Substitutions in a nanobody designed against an XRE family regulator

The target is a bacterial XRE family transcriptional regulator.

Target sequence: MSRELQNSPDILARAFGDVLRSVRKERGLSQEELGDESGYHRTYVSLLERGLKSPSLQTIFQLAHALNTPPSKLLADVEGVMREMTP

Starting nanobody, numbered sequentially along the chain: QVQLQESGGGLVQPGGSLRLSCAASGSISSILAMGWYRQTPGNQRELVATILSSGEIRYADSLKGRFTISRENAENTVYLQMNSLKPEDTAIYYCKYLFRLPYGPSEDYWGQGTQVTVSS

All structures and binding effects described here are computed predictions, not measurements.

1. S54->H with R58->L may leave the nanobody about as potent a binder as the starting design, which remains the incumbent. In CDR2, H54 turns marginal contact with target D18 and R21 into packing on both and hydrogen bonds to D18. L58 moves from target P87 to M85, while binder L47 picks up P87. The new contacts bring no net predicted benefit.

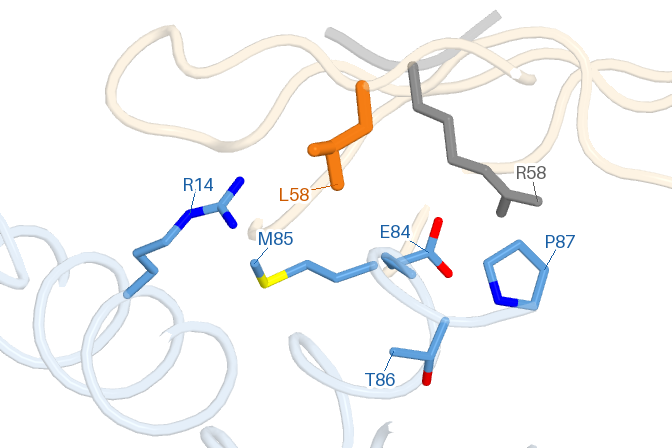
R58->L near target M85 and P87, with the old side chain gray, the new one orange and target residues blue. Only one of the repeated predictions is pictured each time, with dashes for its possible hydrogen bonds; the text goes by what most predictions agree on, which may be fewer bonds.

2. Should L32->E be made, recognition of the target is predicted to deteriorate sharply. In CDR1, L32 packs against target D77 and V81, whereas the variant yields no reliable complex. Placing a carboxylate beside an aspartate and a nonpolar valine is probably costly. L32 stays.

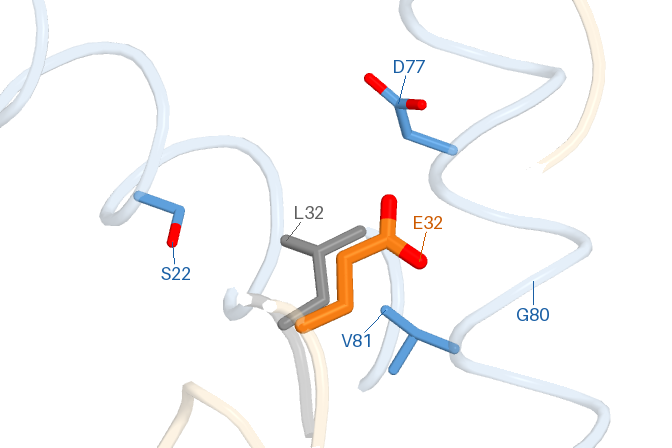
L32->E, overlaid on the earlier design's pose, near target D77 and V81.

3. For S106->P, the predicted affinity is a large improvement over the incumbent. This CDR3 position exchanges a hydrogen bond to target D77 for packing against it. The proline ring may both fit the helix surface and restrain the loop in a suitable shape. The variant becomes the incumbent.

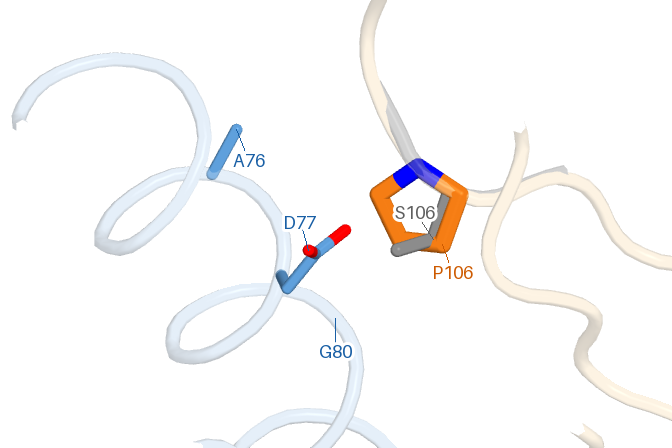
S106->P beside target A76, D77 and G80.

4. Introduced into the incumbent, Y103->G produces a predicted loss in binding and is dropped. Both residues only graze target K73, so the contacts do not explain the result. Glycine may make CDR3 too flexible.

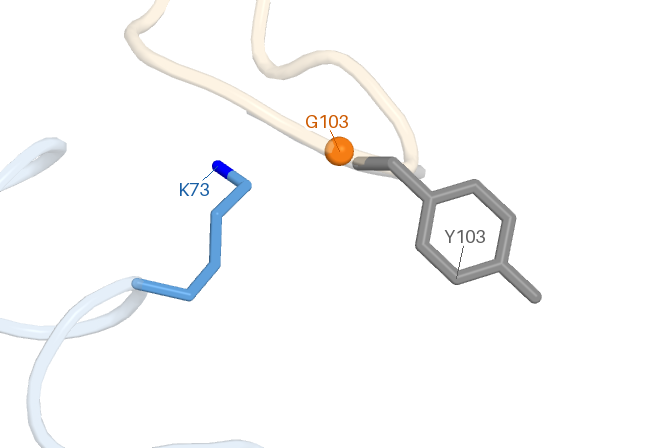
Y103->G near target K73.

5. S30->Y with L52->N is predicted to weaken binding, and neither is kept. In CDR1, Y30 packs on target S22, which serine only brushed. In CDR2, N52 largely loses the leucine's packing on target D18, V81 and M85. Binder S53 gains a hydrogen bond to target D18, and binder T50 shifts its bond with target E84 to the backbone. An amide plausibly suits the valine and methionine poorly, but the pair does not isolate that effect.

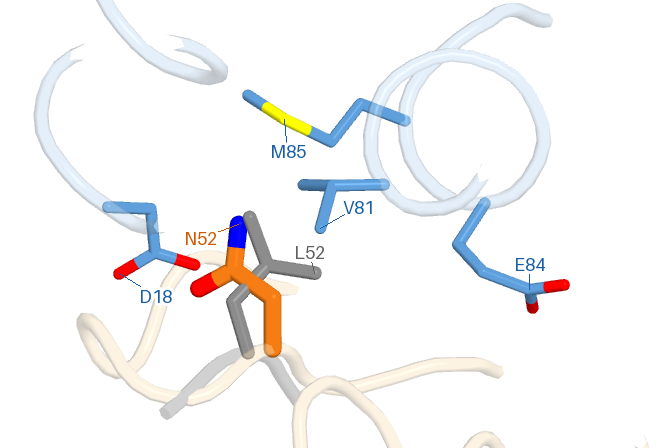
L52->N near target D18, V81 and M85.

6. S29->A with Y103->G may render the binder less potent than the incumbent, and the pair is discarded. Position 29 in CDR1 has no stable target contact either way. G103 loses the faint contact with target K73, and binder E56 no longer packs on target R14. The predicted decline agrees with step 4 and says little about alanine.

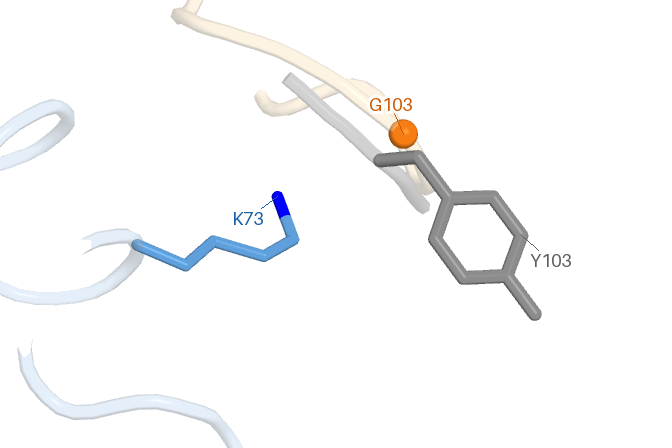
Y103->G and target K73.

7. Should R100->H be made, recognition is expected to deteriorate greatly. This CDR3 arginine packs on target V23 and D77 and forms salt bridges with target E26 and D77, despite lying near the positive R27 and K73. Histidine packs on D77 and hydrogen-bonds to K73 and D77, but loses V23 and both salt bridges. It probably lacks the necessary reach and charge, and R100 is retained.

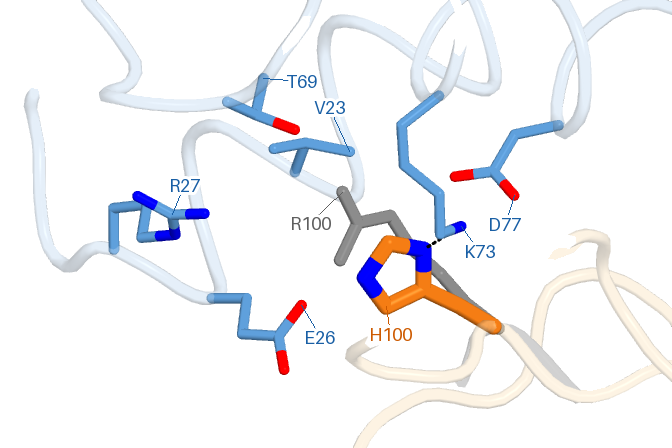
R100->H among target V23, E26, K73 and D77.

8. The affinity predicted for S53->Y improves on the incumbent. In CDR2, a hydrogen bond to target S22 gives way to packing on target R21 and S22. The ring likely covers helix surface that serine is too small to reach. Y53 is carried forward.

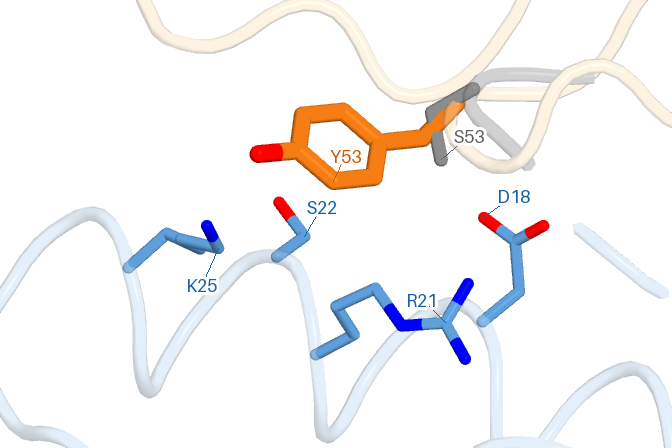
S53->Y beside target R21 and S22.

9. On its own, S30->Y produces a modelled loss in binding and is not adopted. Tyrosine keeps the serine's hydrogen bond to target E26 and adds packing against it, so the contacts offer no explanation. The ring may be too bulky for this site.

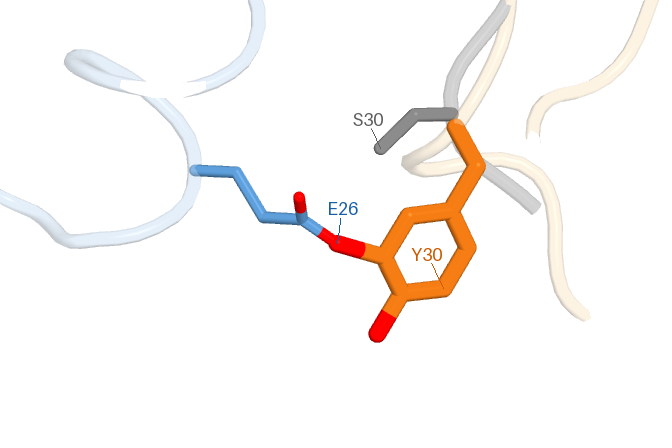
S30->Y beside target E26.

10. L32->N with T50->H is predicted to weaken binding severely, and no dependable pose emerges. The incumbent, which stands, packs L32 on target D77 and V81 and hydrogen-bonds T50, in CDR2, to target E84. Either substitution could be responsible, although the result fits step 2 in suggesting that position 32 needs a nonpolar side chain.

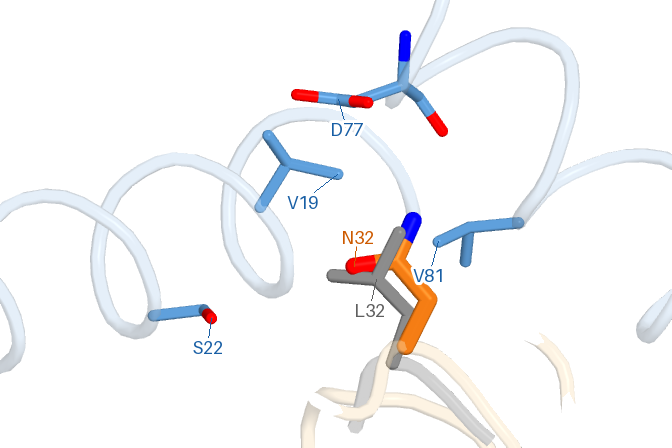
L32->N, overlaid on the earlier design's pose, near target D77 and V81.

11. L52->K with R100->N may render the binder far less potent, with no credible complex predicted. Lysine brings a charge where leucine packs on target D18, V81, E84 and M85. Asparagine is short and neutral where arginine pairs with target E26 and D77. Their separate costs are unknown, and neither is kept.

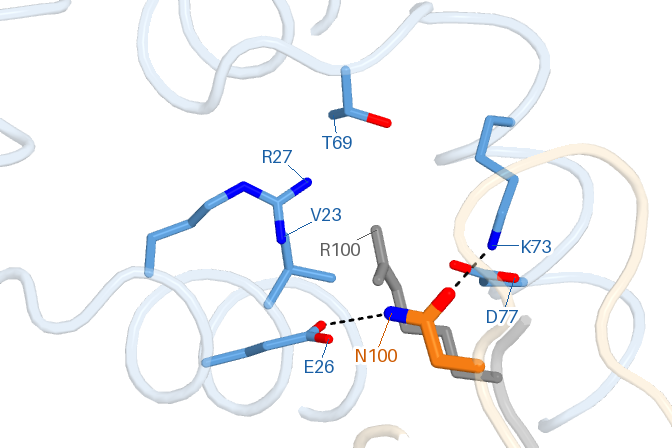
R100->N near target V23, E26, K73 and D77.

12. Should L101->Y be made, recognition is predicted to deteriorate. Both residues hydrogen-bond to target K73 through the CDR3 backbone, so the contacts leave the decline unexplained. L101 remains.

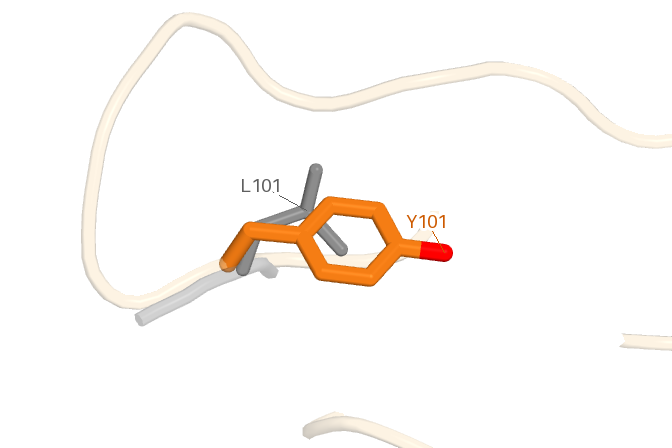
L101->Y, with no target residue close enough to be drawn.

13. For S30->I, predicted affinity shows no real departure from the incumbent, which is retained. Isoleucine trades the hydrogen bond to target E26 for packing on target S22 and E26, and binder R100 gains a hydrogen bond to target T69. These changes appear to balance.

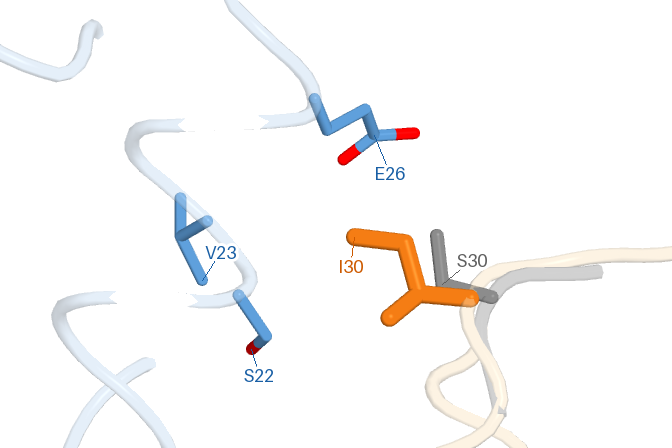
S30->I beside target S22, V23 and E26.

14. Introduced together, S30->I and F99->I produce a predicted gain in binding, and both enter the incumbent. I30 again gives up the hydrogen bond, now packing on target S22, V23 and E26. Binder R100 bonds to target T69 but loses its salt bridge with E26. Position 99 in CDR3 makes no lasting target contact with either side chain. Since S30->I alone is neutral, I99 may help indirectly through loop shape, though it is not tested without I30.

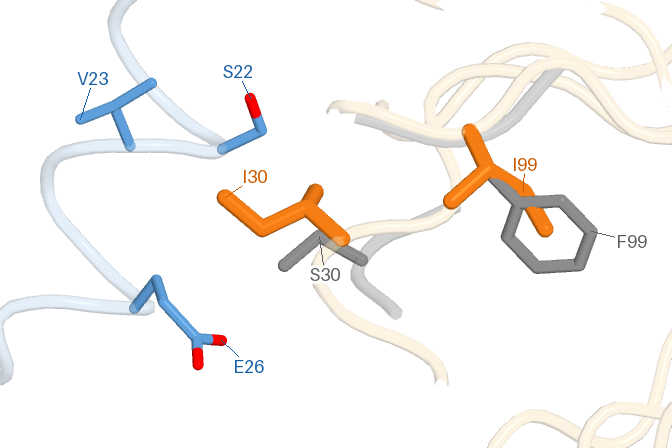
S30->I and F99->I, with target S22, V23 and E26.

15. I30->N with P106->N is predicted to weaken binding greatly and is set aside. N30 replaces packing on target S22, V23 and E26 with hydrogen bonds to S22. N106 replaces packing on target A76 and D77 with bonds to K73 and D77. Binder R100 regains its salt bridge with target E26, but binder L32 loses target D77 and binder Y53 loses its backbone bond to target D18. The polar contacts apparently fail to compensate, though neither substitution is isolated.

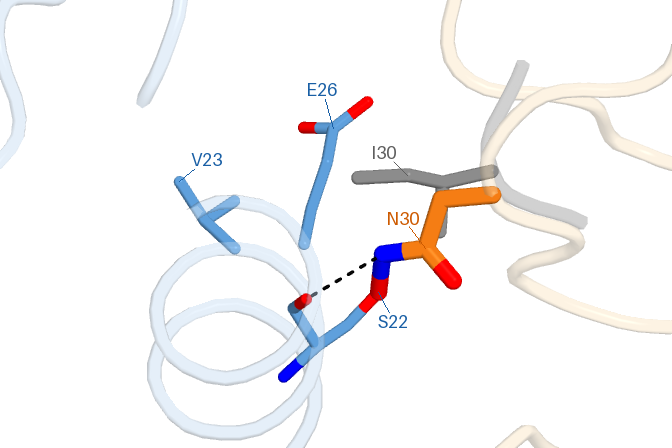
I30->N beside target S22, V23 and E26.

16. P106->R may render the binder much less potent than the incumbent, so proline stays. In the model, arginine gives up packing on target A76 and D77, bonds to the A76 backbone, and rests on target G80 near the like charge of target R83. Binder Y53 again loses its backbone bond to target D18. Repulsion and a less restrained loop could both contribute.

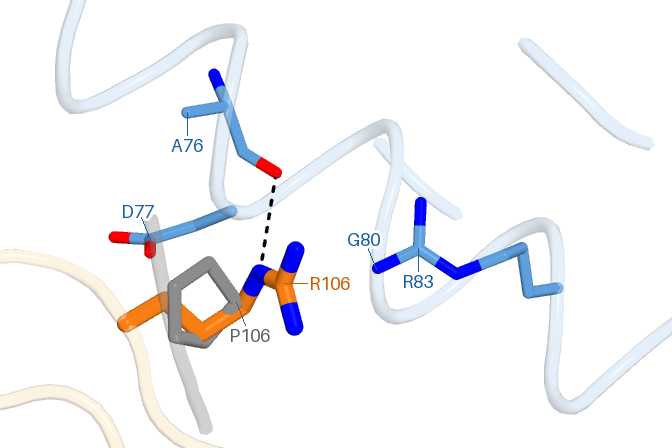
P106->R near target A76, D77, G80 and R83.

17. Should L98->W be made, recognition is expected to deteriorate steeply, and no trustworthy pose is obtained. In CDR3, L98 lies against target G80 and V81. Glycine lets the helix approach closely, probably leaving too little room for an indole ring. L98 is kept.

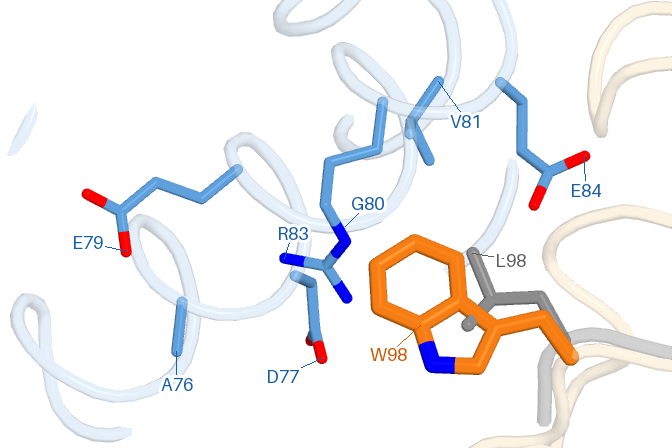
L98->W, overlaid on the earlier design's pose, near target G80 and V81.

18. The affinity predicted for R100->I declines from the incumbent, and arginine is retained. Isoleucine still packs on target D77 but loses the salt bridge to it, the hydrogen bond to target T69 and the packing on target V23 and K73. Binder L32, Y53 and L98 also lose contacts, with target D77, D18 and V81 respectively. As in step 7, length and positive charge seem to matter.

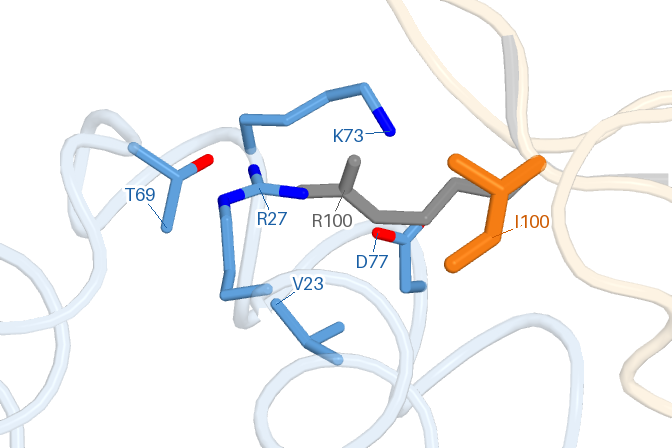
R100->I among target V23, T69, K73 and D77.

The best design overall is that of step 14, carrying S30->I, S53->Y, F99->I and S106->P. Its interface is modelled with confidence, and it is predicted to bind far better than the starting design.

Final nanobody: QVQLQESGGGLVQPGGSLRLSCAASGSISIILAMGWYRQTPGNQRELVATILYSGEIRYADSLKGRFTISRENAENTVYLQMNSLKPEDTAIYYCKYLIRLPYGPPEDYWGQGTQVTVSS

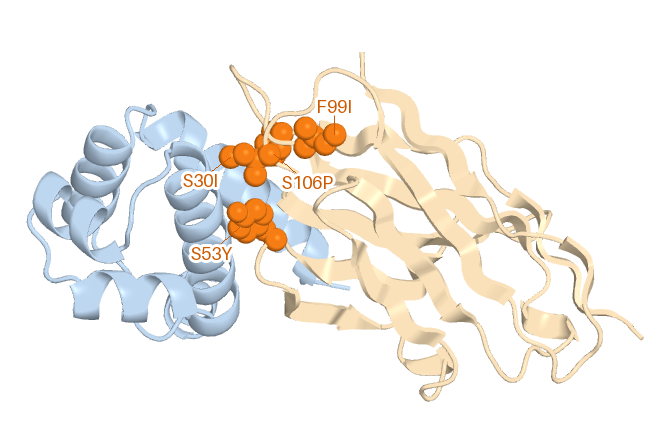
The final complex, with the target pale blue, the binder pale orange and the side chains that differ from the start as orange spheres.

Against this target, the predictions favor leucine-sized nonpolar side chains at binder positions 32, 52 and 98, gathered around target V81. They favor arginine at 100, paired with target D77, proline at 106 against target A76 and D77, and tyrosine at 53 over target R21 and S22. Isoleucine at 30 packs beside target V23 but helps only in company with I99. Binder T50 and K96 engage target E84, and binder E56 pairs with target R14, although these contacts are not tested individually.

The predictions disfavor acid at 32, tyrosine at 30 or 101, tryptophan at 98, glycine at 103, arginine at 106, and shorter, neutral side chains at 100. Polar replacements at 32 and 52 also appear only in weaker designs. Added hydrogen bonds do not by themselves raise predicted affinity, and the favored changes mostly add close packing on the target's helices while preserving the salt bridge to target D77.